Interviewer: The target is methylated-DNA--protein-cysteine methyltransferase: MTSAQDRDAGSTTSLSMPTPVGSITVTGNGRAIIRVAWRETAEAMECAPADPALADPLLAEAVRQLRAYFDGELTSFDLPIALPDVSDSARAVLTALHRDVPFGSTVTYGQLATMSGTTVPARSVGTIMGINPVPLLIPCHRVVAGDGLGGYSGGPAGEGLTTKRRLLEFEGALPPTLF

The starting binder is: SPLLERMLSKFKEPAKKFFASLLKRFEKGEDTEDQFYRKFANFFDENDDLFEYDSDSFPHFFFAVLDDFLYPLQLRLAAAASGISPSALSSSSQ

Predicted complex (target, then binder):
């Protein structure tokens, strides 16, 4: 993925969809998905509401795959993703997560640091997960602490860890809670 | 936000001052949300000695709490730009 494609802000569009873990908005630049968010940014709010009839085919396909994922029919996304405005280290970590941590699996922050092929410490992985521009598609919910779930910045307001737990239970990476 | 305040207690004074300055810029609309998070994430990574936590997950958890804290401000900034109420914007995200 190239920086030039990542910076074509004049062609961005967005499309919102309901999910079992809250409504999300998907943003693309015509060639790649660049953002998934539960809480729209001020920039995304200025671009919304996009007319759904005019949404580009990439966003329509992203929504179709996300529905299939939540319906239990898809375990791996096949969508072009661009990461504008992330550091080289963040890109390496996010790329490793996307490539090497499949549905139903988890890794620790330290394991992902090692897998990235960079020298970032485990705590920097935590920061990178917190600013992941495309949660769900790059599965930061699959990165956990050694002694628990860790954090999660996705989900509806106040429901980050609840959302993370639900996604991991849904994927079979955690046993369902008894209460 | 009591939870945010507890997490900020893990910051030394220079980190608290930096966070406060970024927050002020965001509240004034001088930085976008992406610029706010990128600047803070860089500071977090480059200034490890300014934080008193011992869990690799703390930054990931902190950003979740920060998102919850900033969301009402984001809605107010968006409403001011578009002329609609923040409550109308927030209801569409549920």
């Amino acid at each position: 993925m190239t920086s030039a494609q990542d910076r074509d802000a004049g062609s961005t569009t967005s499309l919102s969809m309901p999910t079992p873990v809250g409504s999300i908005t998907v943003t693309g630049n015509g060639r790649a998905i660049i953002r998934v968010a539960w809480r729209e940014t001020a920039e995304a709010m200025e671009c919304a509401p996009a007319d759904p009839a005019l949404a580009d085919p990439l966003l329509a396909e992203a929504v179709r795959q996300l529905r299939a994922y939540f319906d239990g029919e898809l375990t791996s996304f096949d969508l072009p993703i661009a990461l504008p405005d992330v550091s080289d280290s963040a890109r390496a970590v996010l790329t490793a997560l996307h490539r090497d941590v499949p549905f139903g699996s988890t890794v620790t922050y330290g394991q992902l640091a090692t897998m990235s092929g960079t020298t970032v410490p485990a705590r920097s992985v935590g920061t990178i997960m917190g600013i992941n521009p495309v949660p769900l598609l790059i599965p930061c919910h699959r990165v956990v602490a050694g002694d628990g779930l860790g954090g999660y910045s996705g989900g509806p307001a106040g429901e980050g860890l609840t959302t993370k737990r639900r996604l991991l239970e849904f994927e079979g990476a955690l046993p369902p809670t008894l209460f | 936000s009591p939870l945010l305040e507890r997490m900020l207690s893990k910051f030394k004074e220079p980190a608290k001052k930096f966070f406060a300055s970024l927050l002020k810029r965001f509240e004034k609309g001088e930085d976008t949300e992406d610029q706010f998070y990128r600047k803070f994430a860089n500071f977090f990574d480059e200034n490890d000695d300014l934080f008193e936590y011992d869990s690799d997950s703390f930054p990931h958890f902190f950003f979740a709490v920060l998102d919850d804290f900033l969301y009402p401000l984001q809605l107010r900034l968006a409403a001011a730009a578009s002329g609609i109420s923040p409550s109308a914007l927030s209801s569409s995200s549920q």

All structures and binding outcomes here are computed predictions rather than measurements.

How would the binder fare with Tyr53 to Trp and Asp56 to Met?

Designer: Likely worse than the start. Binder Tyr53 originally rests against target Arg123, and Asp56 against target Tyr109 and Ala122. The variant cannot be placed reliably, so its contacts offer no explanation.

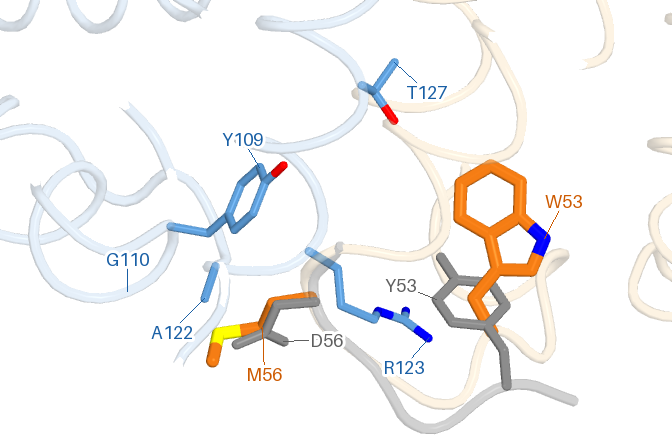
Tyr53 to Trp and Asp56 to Met near target Tyr109, Ala122 and Arg123, with old side chains gray, new ones orange and target residues blue. Here and below, any dashes link polar atoms that lie close in one sampled model; the discussion ignores those that don't recur across predictions.

Interviewer: Suppose it carries Thr32 to Tyr and Asp67 to Tyr. Is it a poorer binder?

Designer: No, it is predicted to be about as good. Position 67 trades a salt bridge with target Arg39 for packing against it, perhaps an even exchange. Position 32 makes no lasting contact either way.

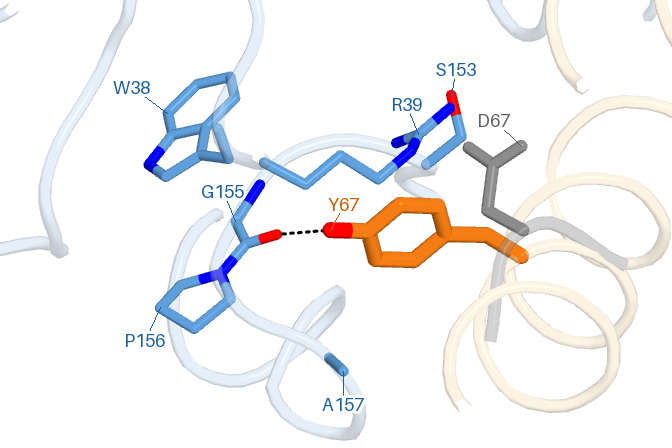
Asp67 to Tyr near target Arg39 and Ser153.

Interviewer: True or false: Asp48 to Tyr with Ala81 to Met strengthens binding.

Designer: False; predicted binding is essentially unchanged. Tyr48 still lies against target Arg123, though without the aspartate's salt bridge. Neither residue at 81 steadily engages the target.

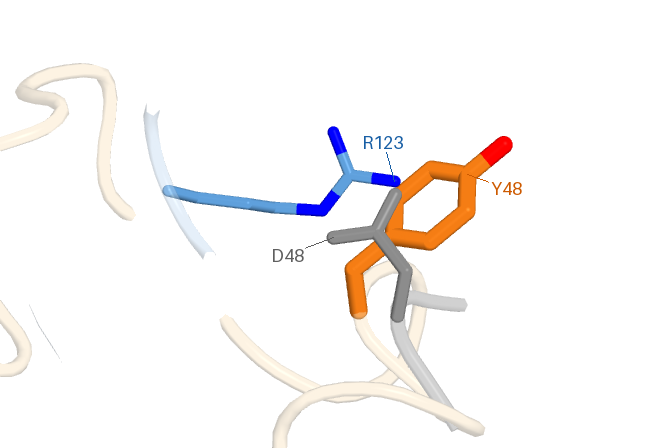
Asp48 to Tyr beside target Arg123.

Interviewer: Do Tyr37 to Lys and Phe51 to Ile weaken or strengthen the grip?

Designer: They greatly strengthen the predicted grip, making this the running best. Lys37 packs against target Ile131, which the tyrosine only grazes; lysine's long carbon stem may suit that hydrophobic side chain. Yet position 51 has no steady contact, and binder Asp67 loses its bridge to target Arg39, so the contacts explain little of the gain.

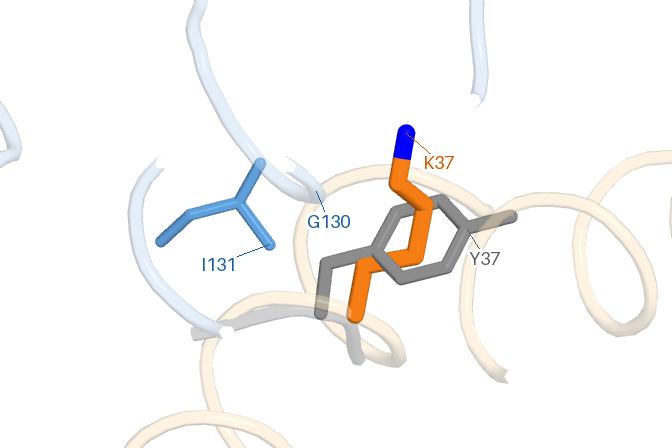
Tyr37 to Lys near target Gly130 and Ile131.

Interviewer: Building on that, how would Phe63 to Trp and Asp68 to Asn fare?

Designer: Likely far worse. Trp63 covers the same target residues as phenylalanine, Thr127, Gly130 and Ile131, but may be too bulky there. Position 68 exchanges contacts with target Ala157 and Gly158 for a hydrogen bond to Arg39. Either mutation could be responsible.

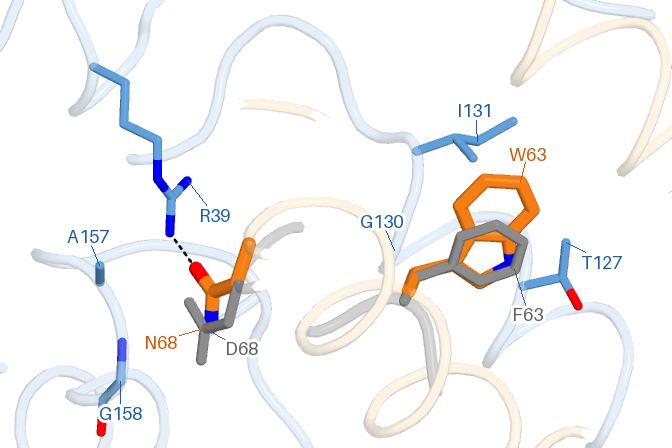
Phe63 to Trp and Asp68 to Asn near target Arg39, Ile131 and Ala157.

Interviewer: Would His60 to Arg with Asp68 to Tyr make a poorer binder?

Designer: Yes, a far poorer one in the prediction, with a different pose. Binder His60 nestles among target Tyr109, Gly126, Met129, Gly151 and Tyr152, hydrogen bonding to Tyr109 and the Gly151 backbone. Arginine, possibly too long for that site, pairs with target Asp147 instead. Tyr68 holds no steady contact.

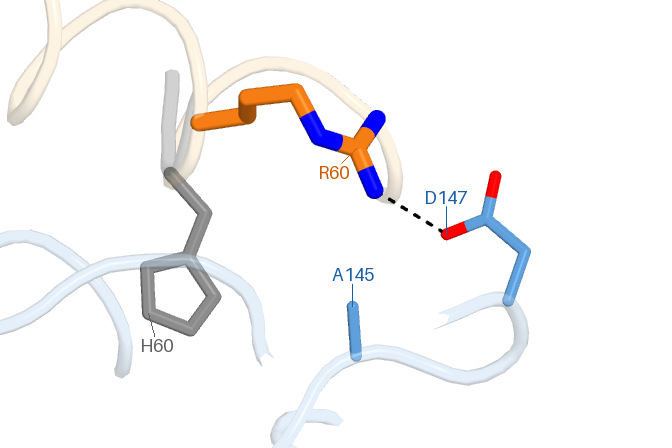
His60 to Arg near target Ala145 and Asp147, with the old binder laid onto the new pose.

Interviewer: True or false: Asp45 to Glu with Asp68 to Leu improves binding.

Designer: False; computed binding stays about level, although the pose differs. Glu45 keeps the hydrogen bond to target Ser124 and adds packing there. Leu68 lets go of target Ala157 and Gly158, suggesting those contacts are dispensable.

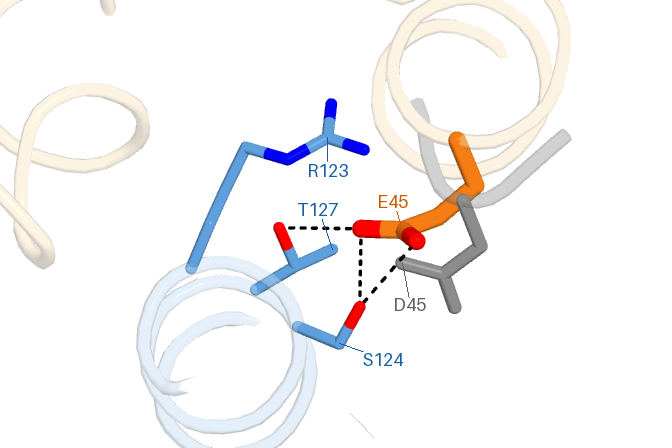
Asp45 to Glu near target Ser124 and Thr127.

Interviewer: Do His60 to Met and Phe61 to Met loosen or tighten the hold?

Designer: They are predicted to loosen it. Met60 fills much the same site but lacks histidine's hydrogen bonds, a plausible cost. Met61 only brushes target Gly151, where phenylalanine packs.

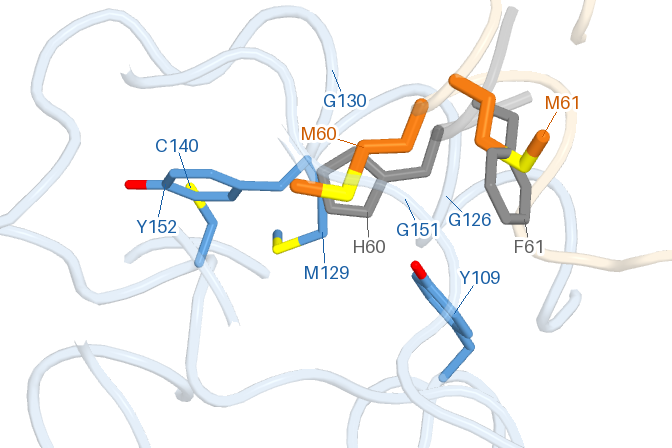
His60 to Met and Phe61 to Met near target Tyr109, Met129 and Gly151.

Interviewer: How would Ala41 to Phe and Tyr53 to Leu compare with the running best?

Designer: Likely much worse. Binder Ala41 touches target Ile131; phenylalanine also reaches Ala90, Thr127 and Ile128, but binder Asp56 and Asp68 lose packing, which may reflect crowding. Leu53 also gives up tyrosine's hydrogen bond and packing with target Arg123.

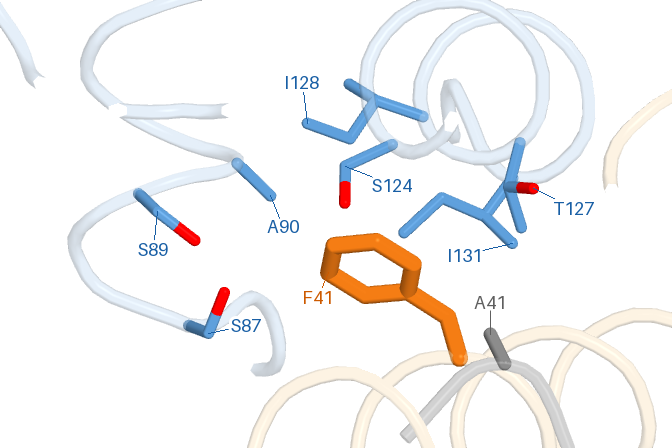
Ala41 to Phe near target Ala90, Thr127, Ile128 and Ile131.

Interviewer: Suppose Phe63 to Gln and Ala64 to Tyr are present. Does binding suffer?

Designer: Yes, severely, by prediction. No reliable pose emerges, so explanations are tentative. Glutamine may poorly replace the ring lying over target Thr127, Gly130 and Ile131, and tyrosine may not fit where alanine meets target Ser153.

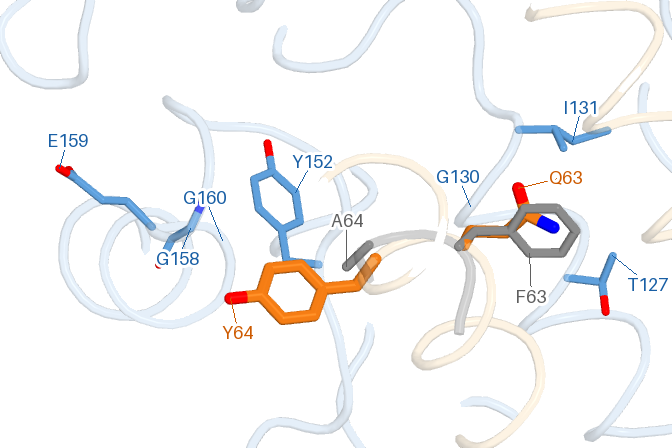
Phe63 to Gln and Ala64 to Tyr near target Thr127, Ile131 and Tyr152.

Interviewer: True or false: Asp31 to Ile with Phe61 to Lys strengthens binding.

Designer: True, predicted binding improves, and both mutations are carried forward. Position 61 moves its packing from target Gly151 to Gly150, while 31 has no stable contact before or after. Target Ser153 gains a hydrogen bond from binder Asp67 and loses contact with binder Ala64. These changes reveal no clear cause.

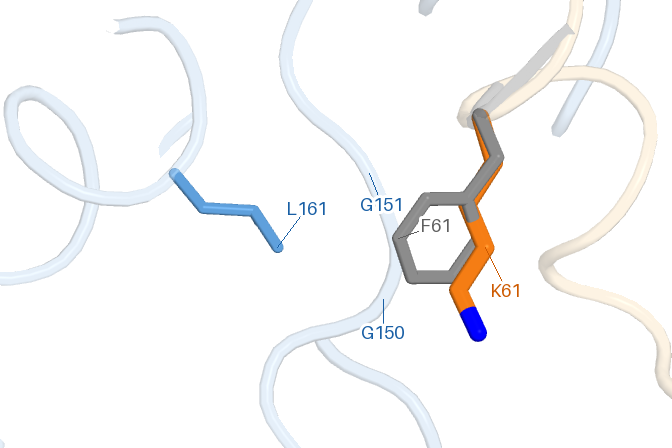
Phe61 to Lys near target Gly150, Gly151 and Leu161.

Interviewer: Do Ala41 to Lys, Asp67 to Pro and Gln74 to Arg weaken or strengthen the grip?

Designer: They sharply weaken the modelled grip. Lys41 extends beyond target Ile131 to Thr127 and Ile128, again perhaps crowding the interface. Pro67 loses the bond to target Ser153 and may distort its own helix, since proline lacks a backbone hydrogen bond donor. Position 74 remains marginal.

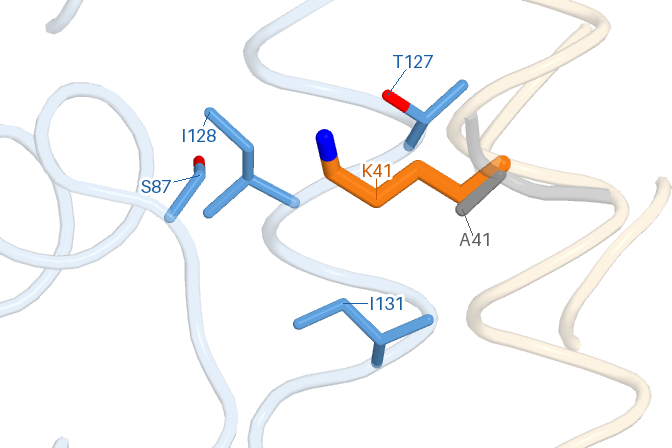
Ala41 to Lys near target Thr127, Ile128 and Ile131.

Interviewer: Were the binder to carry Asp45 to Ile and His60 to Glu, how would it fare?

Designer: Likely on par with the running best, in a shifted pose. Ile45 swaps the hydrogen bond to target Ser124 for packing on Thr127 and Ile128. Glu60 loses the bond to target Gly151 but keeps the one to Tyr109, which may explain the tolerance.

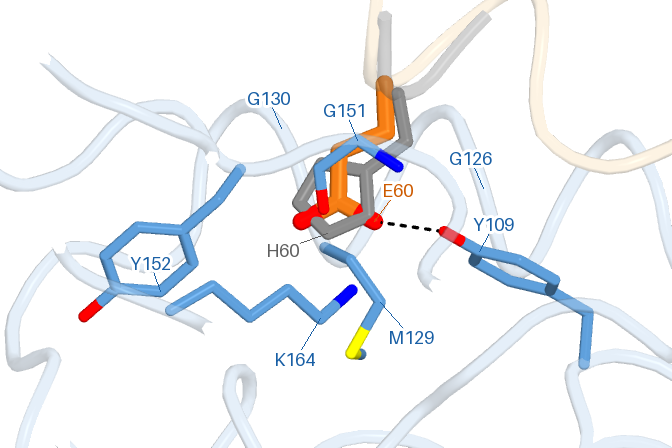
His60 to Glu near target Tyr109, Met129 and Tyr152.

Interviewer: Would Asp56 to Glu, His60 to Gln and Asp67 to Gln make it poorer?

Designer: No, expected binding is about as good as before. Gln60 reproduces histidine's hydrogen bonds to target Tyr109 and Gly151. Glu56 touches target Tyr109 as well as Ala122, and Gln67 bonds to the backbone of target Ser153, so the chemistry is largely conserved.

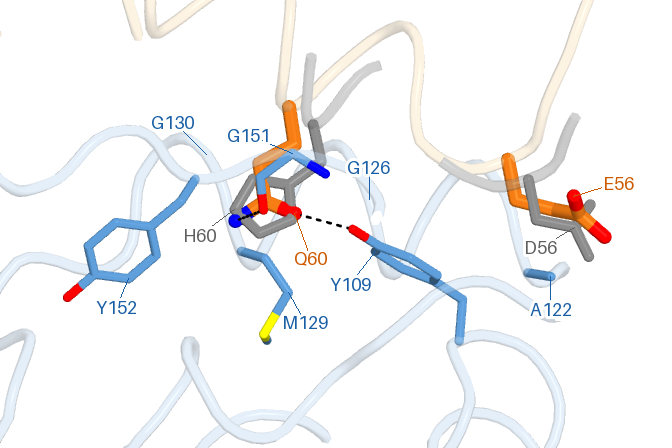
His60 to Gln and Asp56 to Glu near target Tyr109, Ala122 and Gly151.

Interviewer: True or false: Asp45 to Leu, Tyr53 to Asp and Asp67 to Gly improve binding.

Designer: True in the prediction, and this becomes the running best. Leu45 replaces a hydrogen bond with packing across target Ser124, Thr127 and Ile128. Asp53 only skims target Arg123, though its charge is complementary, and Gly67 drops the bond to target Ser153. Leucine's hydrophobic fit may help, but the isoleucine variant shows no gain, and no mutation is isolated.

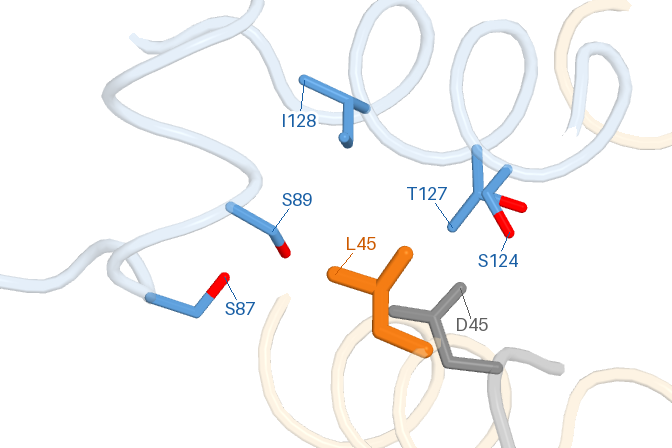
Asp45 to Leu near target Ser124, Thr127 and Ile128.

Interviewer: Do Phe44 to Leu and Asp49 to Glu loosen or tighten the hold?

Designer: They are predicted to tighten it, and both are kept. Previously without steady contacts, position 44 now grazes target Thr127 and position 49 target Arg123. Such faint contacts leave the improvement unexplained.

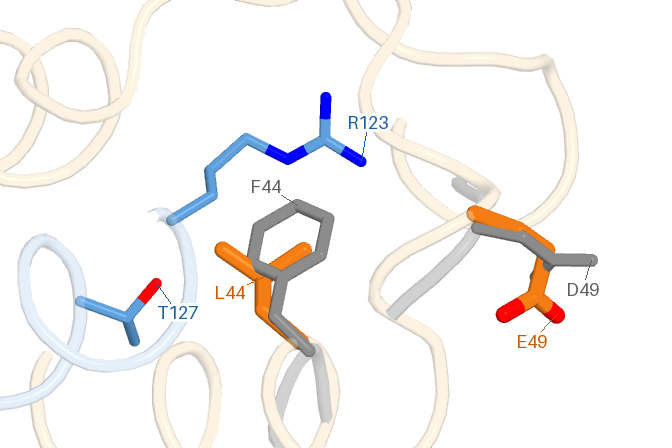
Phe44 to Leu and Asp49 to Glu near target Arg123 and Thr127.

Interviewer: How would Glu33 to Gln and Tyr71 to Thr fare?

Designer: Likely on par, so the running best stands. Both positions lose touch with target Arg39, which Glu33 brushes and Tyr71 leans against, and Thr71 just reaches target Glu40. This edge seems tolerant.

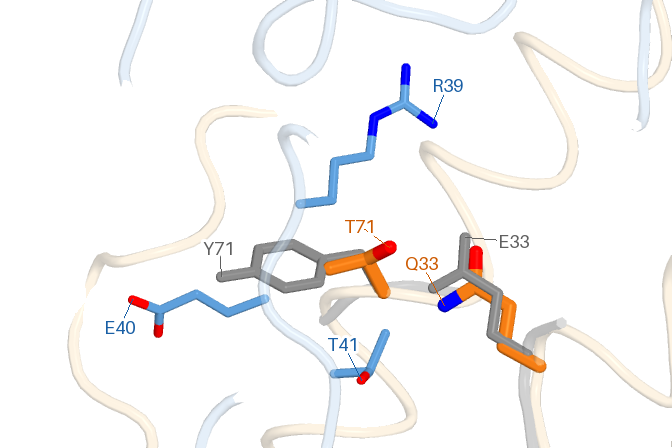
Tyr71 to Thr and Glu33 to Gln near target Arg39, Glu40 and Thr41.

Interviewer: Which design is best overall?

Designer: The one from the round introducing Leu44 and Glu49, which also carries Ile31, Lys37, Leu45, Ile51, Asp53, Lys61 and Gly67. It is predicted to bind far better than the start, with a confidently modelled interface: SPLLERMLSKFKEPAKKFFASLLKRFEKGEITEDQFKRKFANFLLENDELIEDDSDSFPHKFFAVLGDFLYPLQLRLAAAASGISPSALSSSSQ

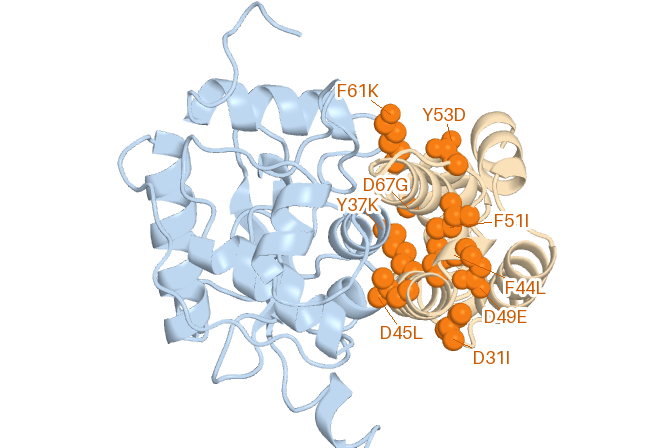
The final complex, with the target pale blue, the binder pale orange and side chains that differ from the start as orange spheres.

Interviewer: What does this target want from a binder?

Designer: Since the mutations come in groups, individual preferences are inferences. At binder position 60, the predictions favor a side chain that hydrogen bonds to target Tyr109: histidine, with glutamine or glutamate tolerated. Along the target helix from Ser124 to Ile131, they favor a small alanine at 41, phenylalanine at 63 and leucine at 45.

Around target Arg123, they favor an acidic binder loop, with a salt bridge from Asp48 and backbone hydrogen bonds from 48, 51 and 53. Binder Asp34 and Asp68 pair with target Arg35 and Arg39 respectively, though Asp68 appears replaceable. Lysines at 37 and 61 accompany gains for unclear reasons; Lys37 even ends up near the like charge of target Arg39.

The predictions disfavor designs with bulk at 41 or 64, tryptophan or glutamine at 63, arginine or methionine at 60, or proline within the helix at 67.